Researcher: A binder has to pay for every charge it strips of water while finding a close fit for its oily side chains. How can a nanobody strike that balance on the TnsA endonuclease N-terminal domain-containing protein from Hyphomicrobiales?

The target sequence is: MVTGHGEHVPDFWMRDTDGVSWLLDAPDRKLSCNPEVLLDAALAEGRRYRLVDSSEIYDGFRLRNAKDLLRYSGHNASLGDRVRLLSALEEHGSLPFADCLRAIHETQPVAALASLILHGFVEVELDDGLIGPETMVRRIRA

The starting nanobody is: DVQLVESGGGLVQPGGSLRLSCAASESSESLRRMAWYRQGPGEQRELVAVILSNSRTEYADSVKGRFTISRDNAKNMVYLLMSNLRPEDTAVYYCNRIEGEPWGQGTQVTVSS

Structure prediction before any mutation:
């Protein structure tokens, strides 16, 4: 990508489970410009930019996904919403996150689904990308 | 149409137990997910316990650990075993398919000393 300070070639490229392209630099990379300049240049190309620290290399996306879910730790999904979601997953095996939101009728859909994940009723993959509309949700087998 | 008839209610002391029964007039695909609801005096009907088509169960927090839903498909019966009953469990109890209509007469459970 090209900036006002010259061309920058990122250390890595990846695509998350939502199809979003990421341009990434390793934690020990010496940067010739402010990371915010690199972020803006990536956005101009329809991509995202991050400077990865060493802990993220070993955790993948798990910590960020867990932090995002924990914002809803105080929410309680109704029994009706829980049963509706579990019934849908019984029929389909798994569903995209966006489709699971349509099963939530009595409370805030995102908060309820996040709460159901946190309380162990359903699960999502936390390591392969950021949670988004296409993230697959599965019932947790007892 | 399949008819559902509730029975087994009564007067019981706190800490006591009751088993409610729900008889279906015939088997039906529409009855593979069944539920017990209850309605207390002046309250809205609330979902209490559910049995899913794979026989997994789900409960309202207020009854979890005290109530057990079960079924016998050969007899077209659904049961609710209620134990450690409390005065707040006093209600008319109804069985139905999940989000189904119409409602039967229900069976009265009264928990009082």
């Amino acid at each position: 990508m090209v900036t006002g300070h010259g061309e920058h070639v990122p250390d890595f490229w990846m695509r998350d489970t939502d199809g979003v392209s990421w341009l990434l630099d390793a934690p020990d990379r010496k940067l010739s410009c402010n990371p915010e300049v690199l972020l803006d240049a990536a956005l101009a190309e329809g991509r995202r930019y991050r400077l990865v620290d060493s802990s993220e290399i070993y955790d993948g996306f798990r910590l960020r996904n867990a932090k995002d879910l924990l914002r809803y730790s105080g929410h309680n999904a109704s029994l009706g919403d829980r049963v509706r979601l579990l019934s849908a997953l019984e029929e389909h095996g798994s569903l995209p996150f966006a489709d699971c939101l349509r099963a939530i009728h009595e409370t805030q859909p995102v908060a309820a689904l996040a709460s159901l994940i946190l309380h162990g009723f359903v699960e999502v993959e936390l390591d392969d990308g950021l949670i988004g509309p296409e993230t697959m949700v599965r019932r947790i087998r007892a | 149409d399949v008819q559902l008839v509730e029975s087994g209610g009564g007067l019981v002391q706190p800490g006591g137990s009751l088993r409610l029964s729900c008889a279906a007039s015939e088997s039906s695909e529409s009855l593979r997910r069944m539920a017990w609801y209850r309605q207390g005096p002046g309250e809205q009907r609330e979902l209490v316990a559910v049995i899913l088509s794979n026989s997994r169960t789900e409960y309202a927090d207020s009854v979890k650990g005290r109530f057990t839903i079960s079924r016998d498909n050969a007899k077209n019966m659904v049961y609710l075993l209620m134990s450690n009953l409390r005065p707040e469990d006093t209600a008319v109890y109804y069985c139905n398919r999940i989000e189904g209509e119409p409602w039967g007469q229900g069976t009265q459970v009264t928990v009082s000393s």

Modeller: The structures are all computed, and each effect comes from comparing predicted interfaces, with nothing measured. Numbering runs sequentially along each chain, without an antibody scheme. Each round is compared with the parent, the best design so far.

Researcher: What's the predicted verdict on R33K/E58G, in the binder's CDR1 and CDR2 loops?

Modeller: The starting nanobody has no reliable pose, so neither Arg33 nor Glu58 has known partners. The verdict is unfavourable, with weaker predicted binding. The variant's placement is also uncertain, leaving no contacts to explain it.

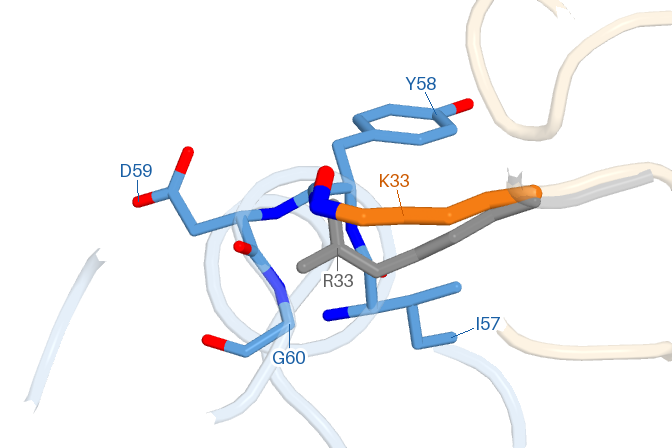
R33K near target Ile57, Tyr58 and Asp59, with the old binder laid onto the new pose, the old side chain gray, the new one orange and target residues blue. In every panel, a dashed line is a polar contact in that particular model; some don't hold up in repeat predictions, and the text doesn't count them.

Researcher: Tell me what L52R/E58Q, both in CDR2, does to predicted affinity.

Modeller: It lowers it. Neither version settles on the target, so the cause is unclear.

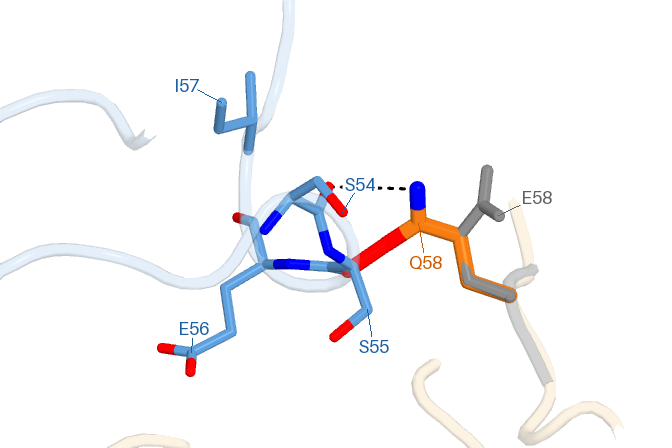
E58Q near target Ser54, Ser55, Glu56 and Ile57, with the old binder laid onto the new pose.

Researcher: Would R32G/S53M, which trims a CDR1 side chain and lengthens one in CDR2, bind less well than the parent?

Modeller: No, about as well in the prediction, and still without a dependable pose. It isn't kept.

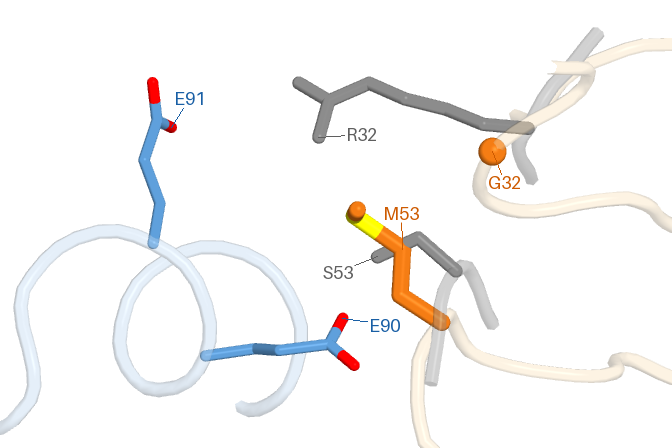
S53M and R32G beside target Glu90 and Glu91.

Researcher: Which way does computed affinity move with R32K/R56W?

Modeller: It stays roughly put. Adding a large aromatic ring to CDR2 while keeping the CDR1 charge leaves the docking unresolved.

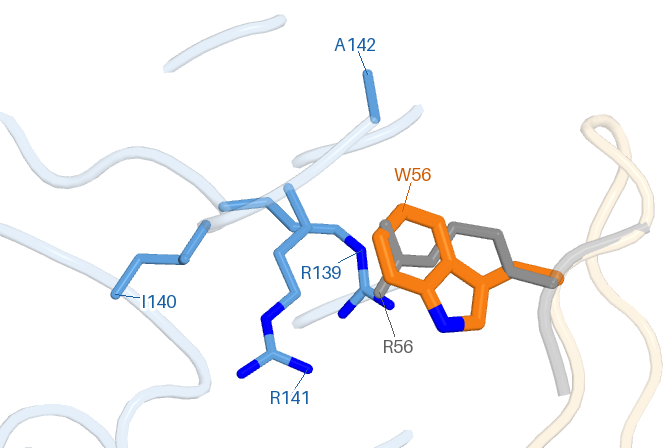
R56W beside target Arg139, Ile140, Arg141 and Ala142.

Researcher: Does S53L/E58G compromise predicted binding?

Modeller: Yes, and again there is no trustworthy pose to say why. The starting sequence remains the parent.

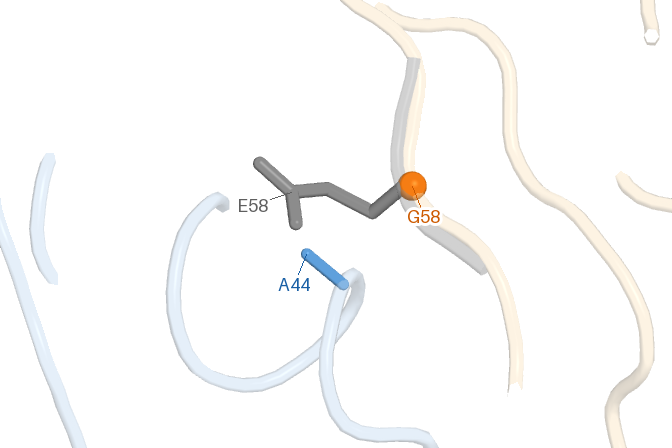
E58G near target Ala44, with the old binder laid onto the new pose.

Researcher: Does S55G/I98F, in CDR2 and CDR3, make a better or a worse binder?

Modeller: Ser55 and Ile98 have no assignable contacts. The result is a far better predicted binder, and it becomes the parent. A defined pose appears, with binder Phe98 lying against Gly80, Val83 and Arg84 of a target helix. Glycine's lack of a side chain plausibly leaves room for the ring. Binder Gly55 makes no lasting contact but might ease a loop turn, so this round cannot divide the credit.

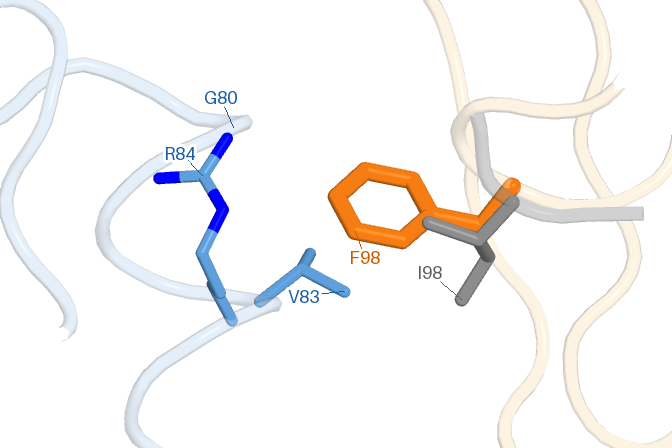
I98F with target Gly80, Val83 and Arg84.

Researcher: What do the residues replaced in L52Y/E58K touch, and what's the verdict?

Modeller: Binder Leu52 grazes target Val83 and Ser87. Binder Glu58 forms a salt bridge with target Arg82 and rests on Val83 and Leu86. The verdict is strongly unfavourable: predicted binding is much weaker and the pose dissolves. Lysine would face a like charge at target Arg82, though the bulky tyrosine could contribute too.

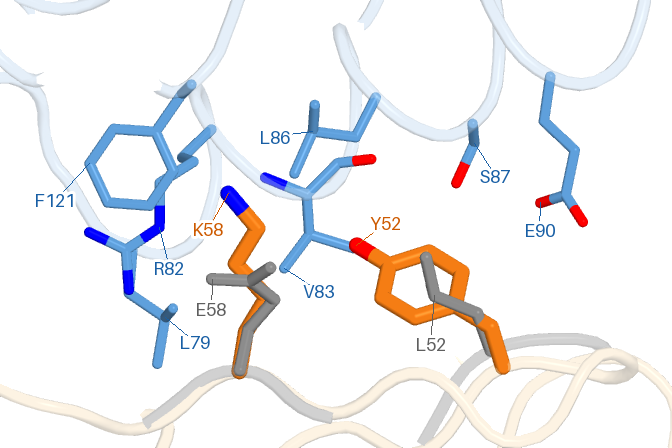
E58K and L52Y laid onto the earlier design's pose, near target Arg82, Val83, Leu86 and Ser87.

Researcher: Tell me what E58W/E99Q does to predicted affinity.

Modeller: Besides Glu58, this replaces Glu99 in the binder's CDR3, which pairs with target Arg84 while sitting near the like-charged Glu106. It lowers it sharply, and no reliable pose survives. Removing two salt bridges at once is a likely cause, although tryptophan may also fit poorly.

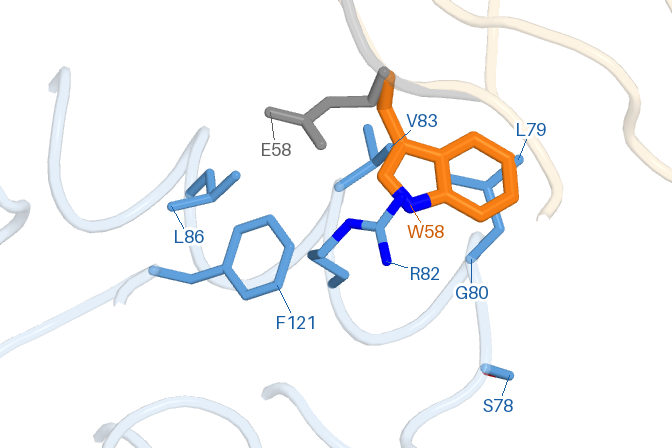
E58W laid onto the earlier design's pose, near target Leu79, Arg82, Val83 and Leu86.

Researcher: Would N54S bind less well? Binder Asn54, in CDR2, hydrogen-bonds to target Glu90.

Modeller: No, it is predicted to bind far better, and it is the new parent. Ser54 keeps that bond, while binder Arg56 now lies against target Leu86 and hydrogen-bonds to the backbone of Ile140. The shorter side chain may let the loop settle closer, improving a neighbour's contacts.

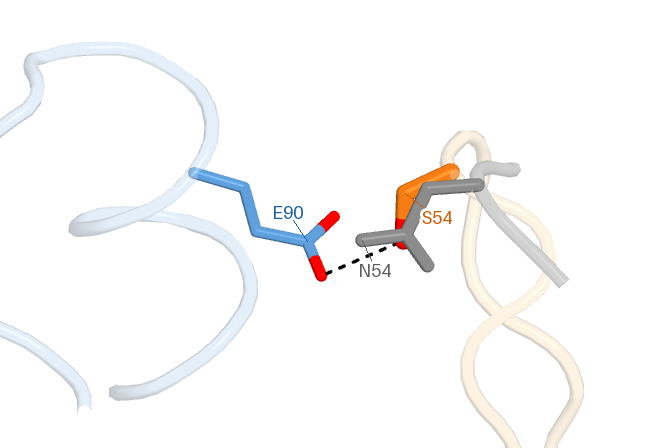
N54S with target Glu90.

Researcher: Which way does computed affinity move with L52R alone? Binder Leu52 now rests against target Glu90.

Modeller: Steeply downward, and the pose becomes uncertain. A nearby acid doesn't guarantee that arginine helps. Its long, charged side chain may not fit where leucine does, and target Arg139 is also in the vicinity.

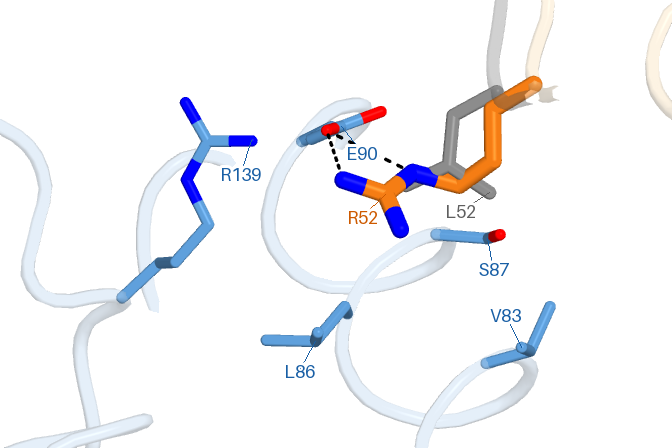
L52R with target Val83, Leu86, Ser87, Glu90 and Arg139.

Researcher: Does R32H/F98Y compromise predicted binding?

Modeller: Binder Arg32 has no persistent partner, and Phe98 covers target Gly80, Val83 and Arg84. Yes, severely. His32 has no partner either. Tyr98 still meets Val83 and Arg84 and hydrogen-bonds to the Gly80 backbone, while binder Ser53 gains a bond to target Glu90 and two like-charge encounters disappear. Those apparent gains don't explain the loss. Burying the hydroxyl may be costly, but His32 could share the blame.

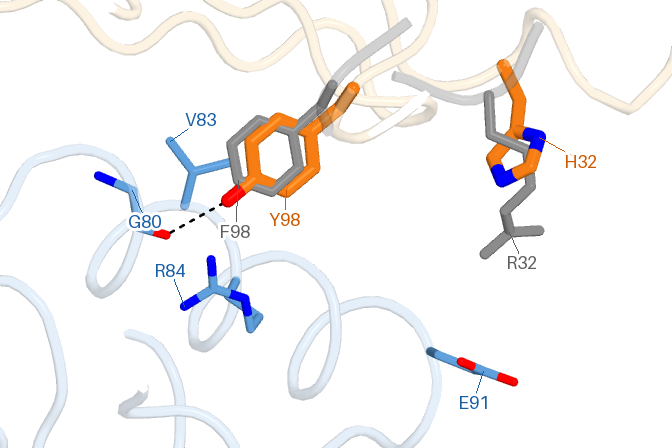
F98Y and R32H with target Gly80, Val83, Arg84 and Glu91.

Researcher: Is Y59V a better or a worse binder? Tyr59, in the binder's CDR2, hydrogen-bonds through its backbone to target Arg82.

Modeller: Neither; predicted binding stays comparable, and the parent stands. Val59 makes the same backbone bond, which suggests the ring is dispensable.

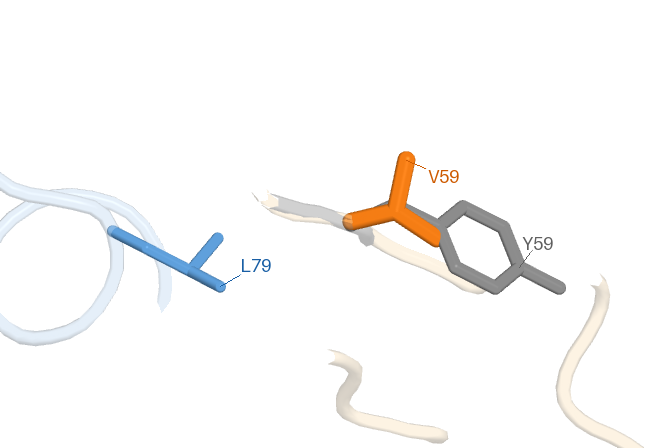
Y59V near target Leu79.

Researcher: What's the verdict on F98M, which replaces the ring lying on target Gly80, Val83 and Arg84?

Modeller: Unfavourable, with much weaker predicted binding. Met98 reaches only Val83, and binder Glu99 loses its salt bridge to target Arg84. A new bond from binder Ser53 to target Glu90 and fewer like-charge encounters don't compensate. This substitution isolates position 98: a flexible, oily chain apparently cannot replace the flat ring, which may also help position its neighbour.

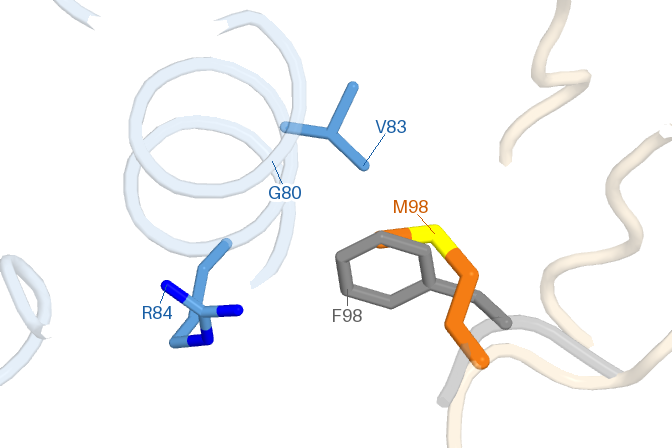
F98M with target Gly80, Val83 and Arg84.

Researcher: Tell me what R33N/Y59L does to predicted affinity.

Modeller: Binder Arg33 both leans on and hydrogen-bonds to target Ser87, and Tyr59 has its backbone bond to target Arg82. The pair raises it, and is carried forward. Asn33 keeps the bond to Ser87 without the packing, and Leu59 keeps the backbone bond. No new contact explains the gain. Shedding a positive charge near an arginine-rich helix might help, but neither substitution is tested alone.

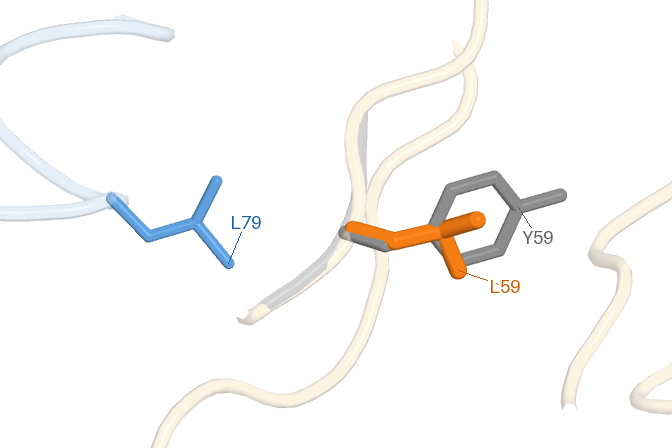
Y59L near target Leu79.

Researcher: Would R56I bind less well? Binder Arg56 touches target Leu86 and bonds to the Ile140 backbone.

Modeller: Yes, less well in the prediction. Ile56 trades both contacts for packing against target Arg139. Isoleucine is shorter and has no side-chain hydrogen-bond donor, which probably accounts for the drop.

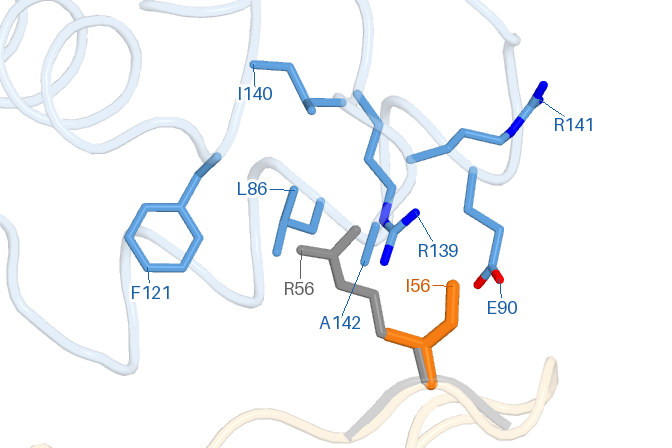
R56I with target Leu86, Arg139 and Ile140.

Researcher: Which way does computed affinity move with V50S/L52N? These CDR2 residues sit against target Val83 and Glu90, respectively.

Modeller: Far downward. Ser50 still touches Val83, and Asn52 hydrogen-bonds to Glu90. However, binder Ser54 loses its own bond to Glu90, and binder Arg56 loses both its contacts. The two nonpolar side chains may seat the loop, though their separate roles are unresolved.

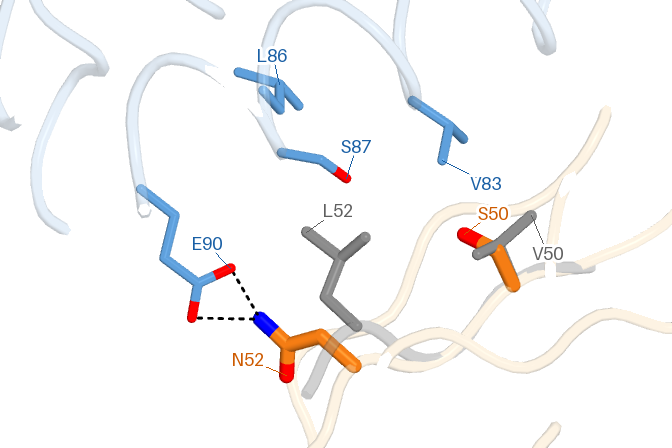
L52N and V50S with target Val83, Leu86, Ser87 and Glu90.

Researcher: Does R56E/E58M compromise predicted binding?

Modeller: Binder Arg56 holds target Leu86 and Ile140, while Glu58 pairs with target Arg82 and lies on Val83 and Leu86. Yes, greatly. Glu56 exchanges its old contacts for a salt bridge with target Arg139, and Met58 keeps the packing but has no charge for Arg82. Binder Leu52 and Ser54 also let go of target Glu90, and binder Leu59 loses its backbone bond. One new ion pair seems poor compensation for loosening so much of CDR2.

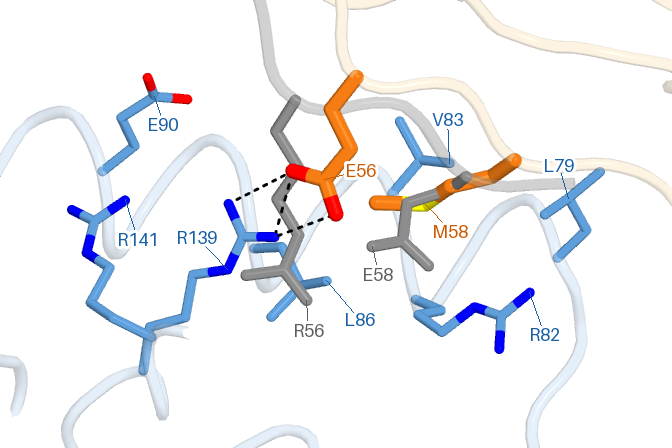
E58M and R56E with target Arg82, Val83, Leu86 and Arg139.

Researcher: Which design comes out best overall?

Modeller: The one carrying R33N/N54S/S55G/Y59L/I98F. It has a confidently modelled interface and far better predicted binding than the start.

Its sequence is: DVQLVESGGGLVQPGGSLRLSCAASESSESLRNMAWYRQGPGEQRELVAVILSSGRTELADSVKGRFTISRDNAKNMVYLLMSNLRPEDTAVYYCNRFEGEPWGQGTQVTVSS

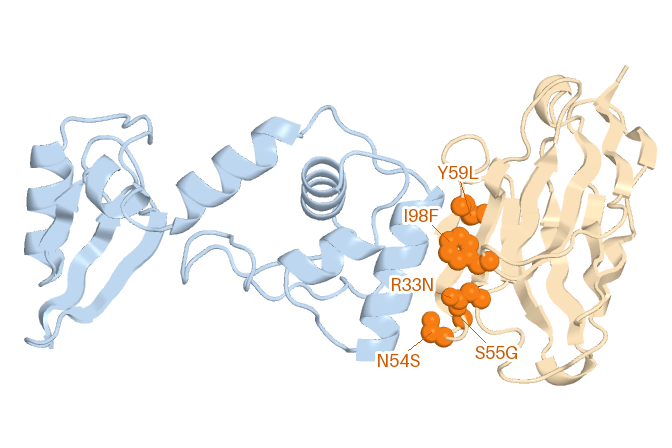
The whole final complex, with the target pale blue, the binder pale orange and side chains that differ from the start as orange spheres.

Researcher: What does this target want from a binder?

Modeller: The predictions favour nonpolar packing along the helix from target Leu79 to Glu90, bordered by well-placed polar partners. Phenylalanine at binder position 98 covers target Gly80, Val83 and Arg84. Framework Leu47, with Val50 and Leu52, adds packing on target Leu79, Val83 and Glu90, respectively. Acids at binder positions 58 and 99 meet target Arg82 and Arg84, though neither is tested alone.

At binder position 54 the predictions prefer serine to asparagine for bonding to target Glu90, and at 56 they favour arginine, which reaches the target's Ile140 backbone. Binder Asn33 supplies a bond to target Ser87, while position 59 works through its backbone and tolerates several side chains.

They disfavour methionine at 98, arginine at 52, isoleucine at 56, and combinations that remove the acid at 58 or make 50 and 52 polar. An extra hydrogen bond or salt bridge is not expected to help when it costs the contacts around it.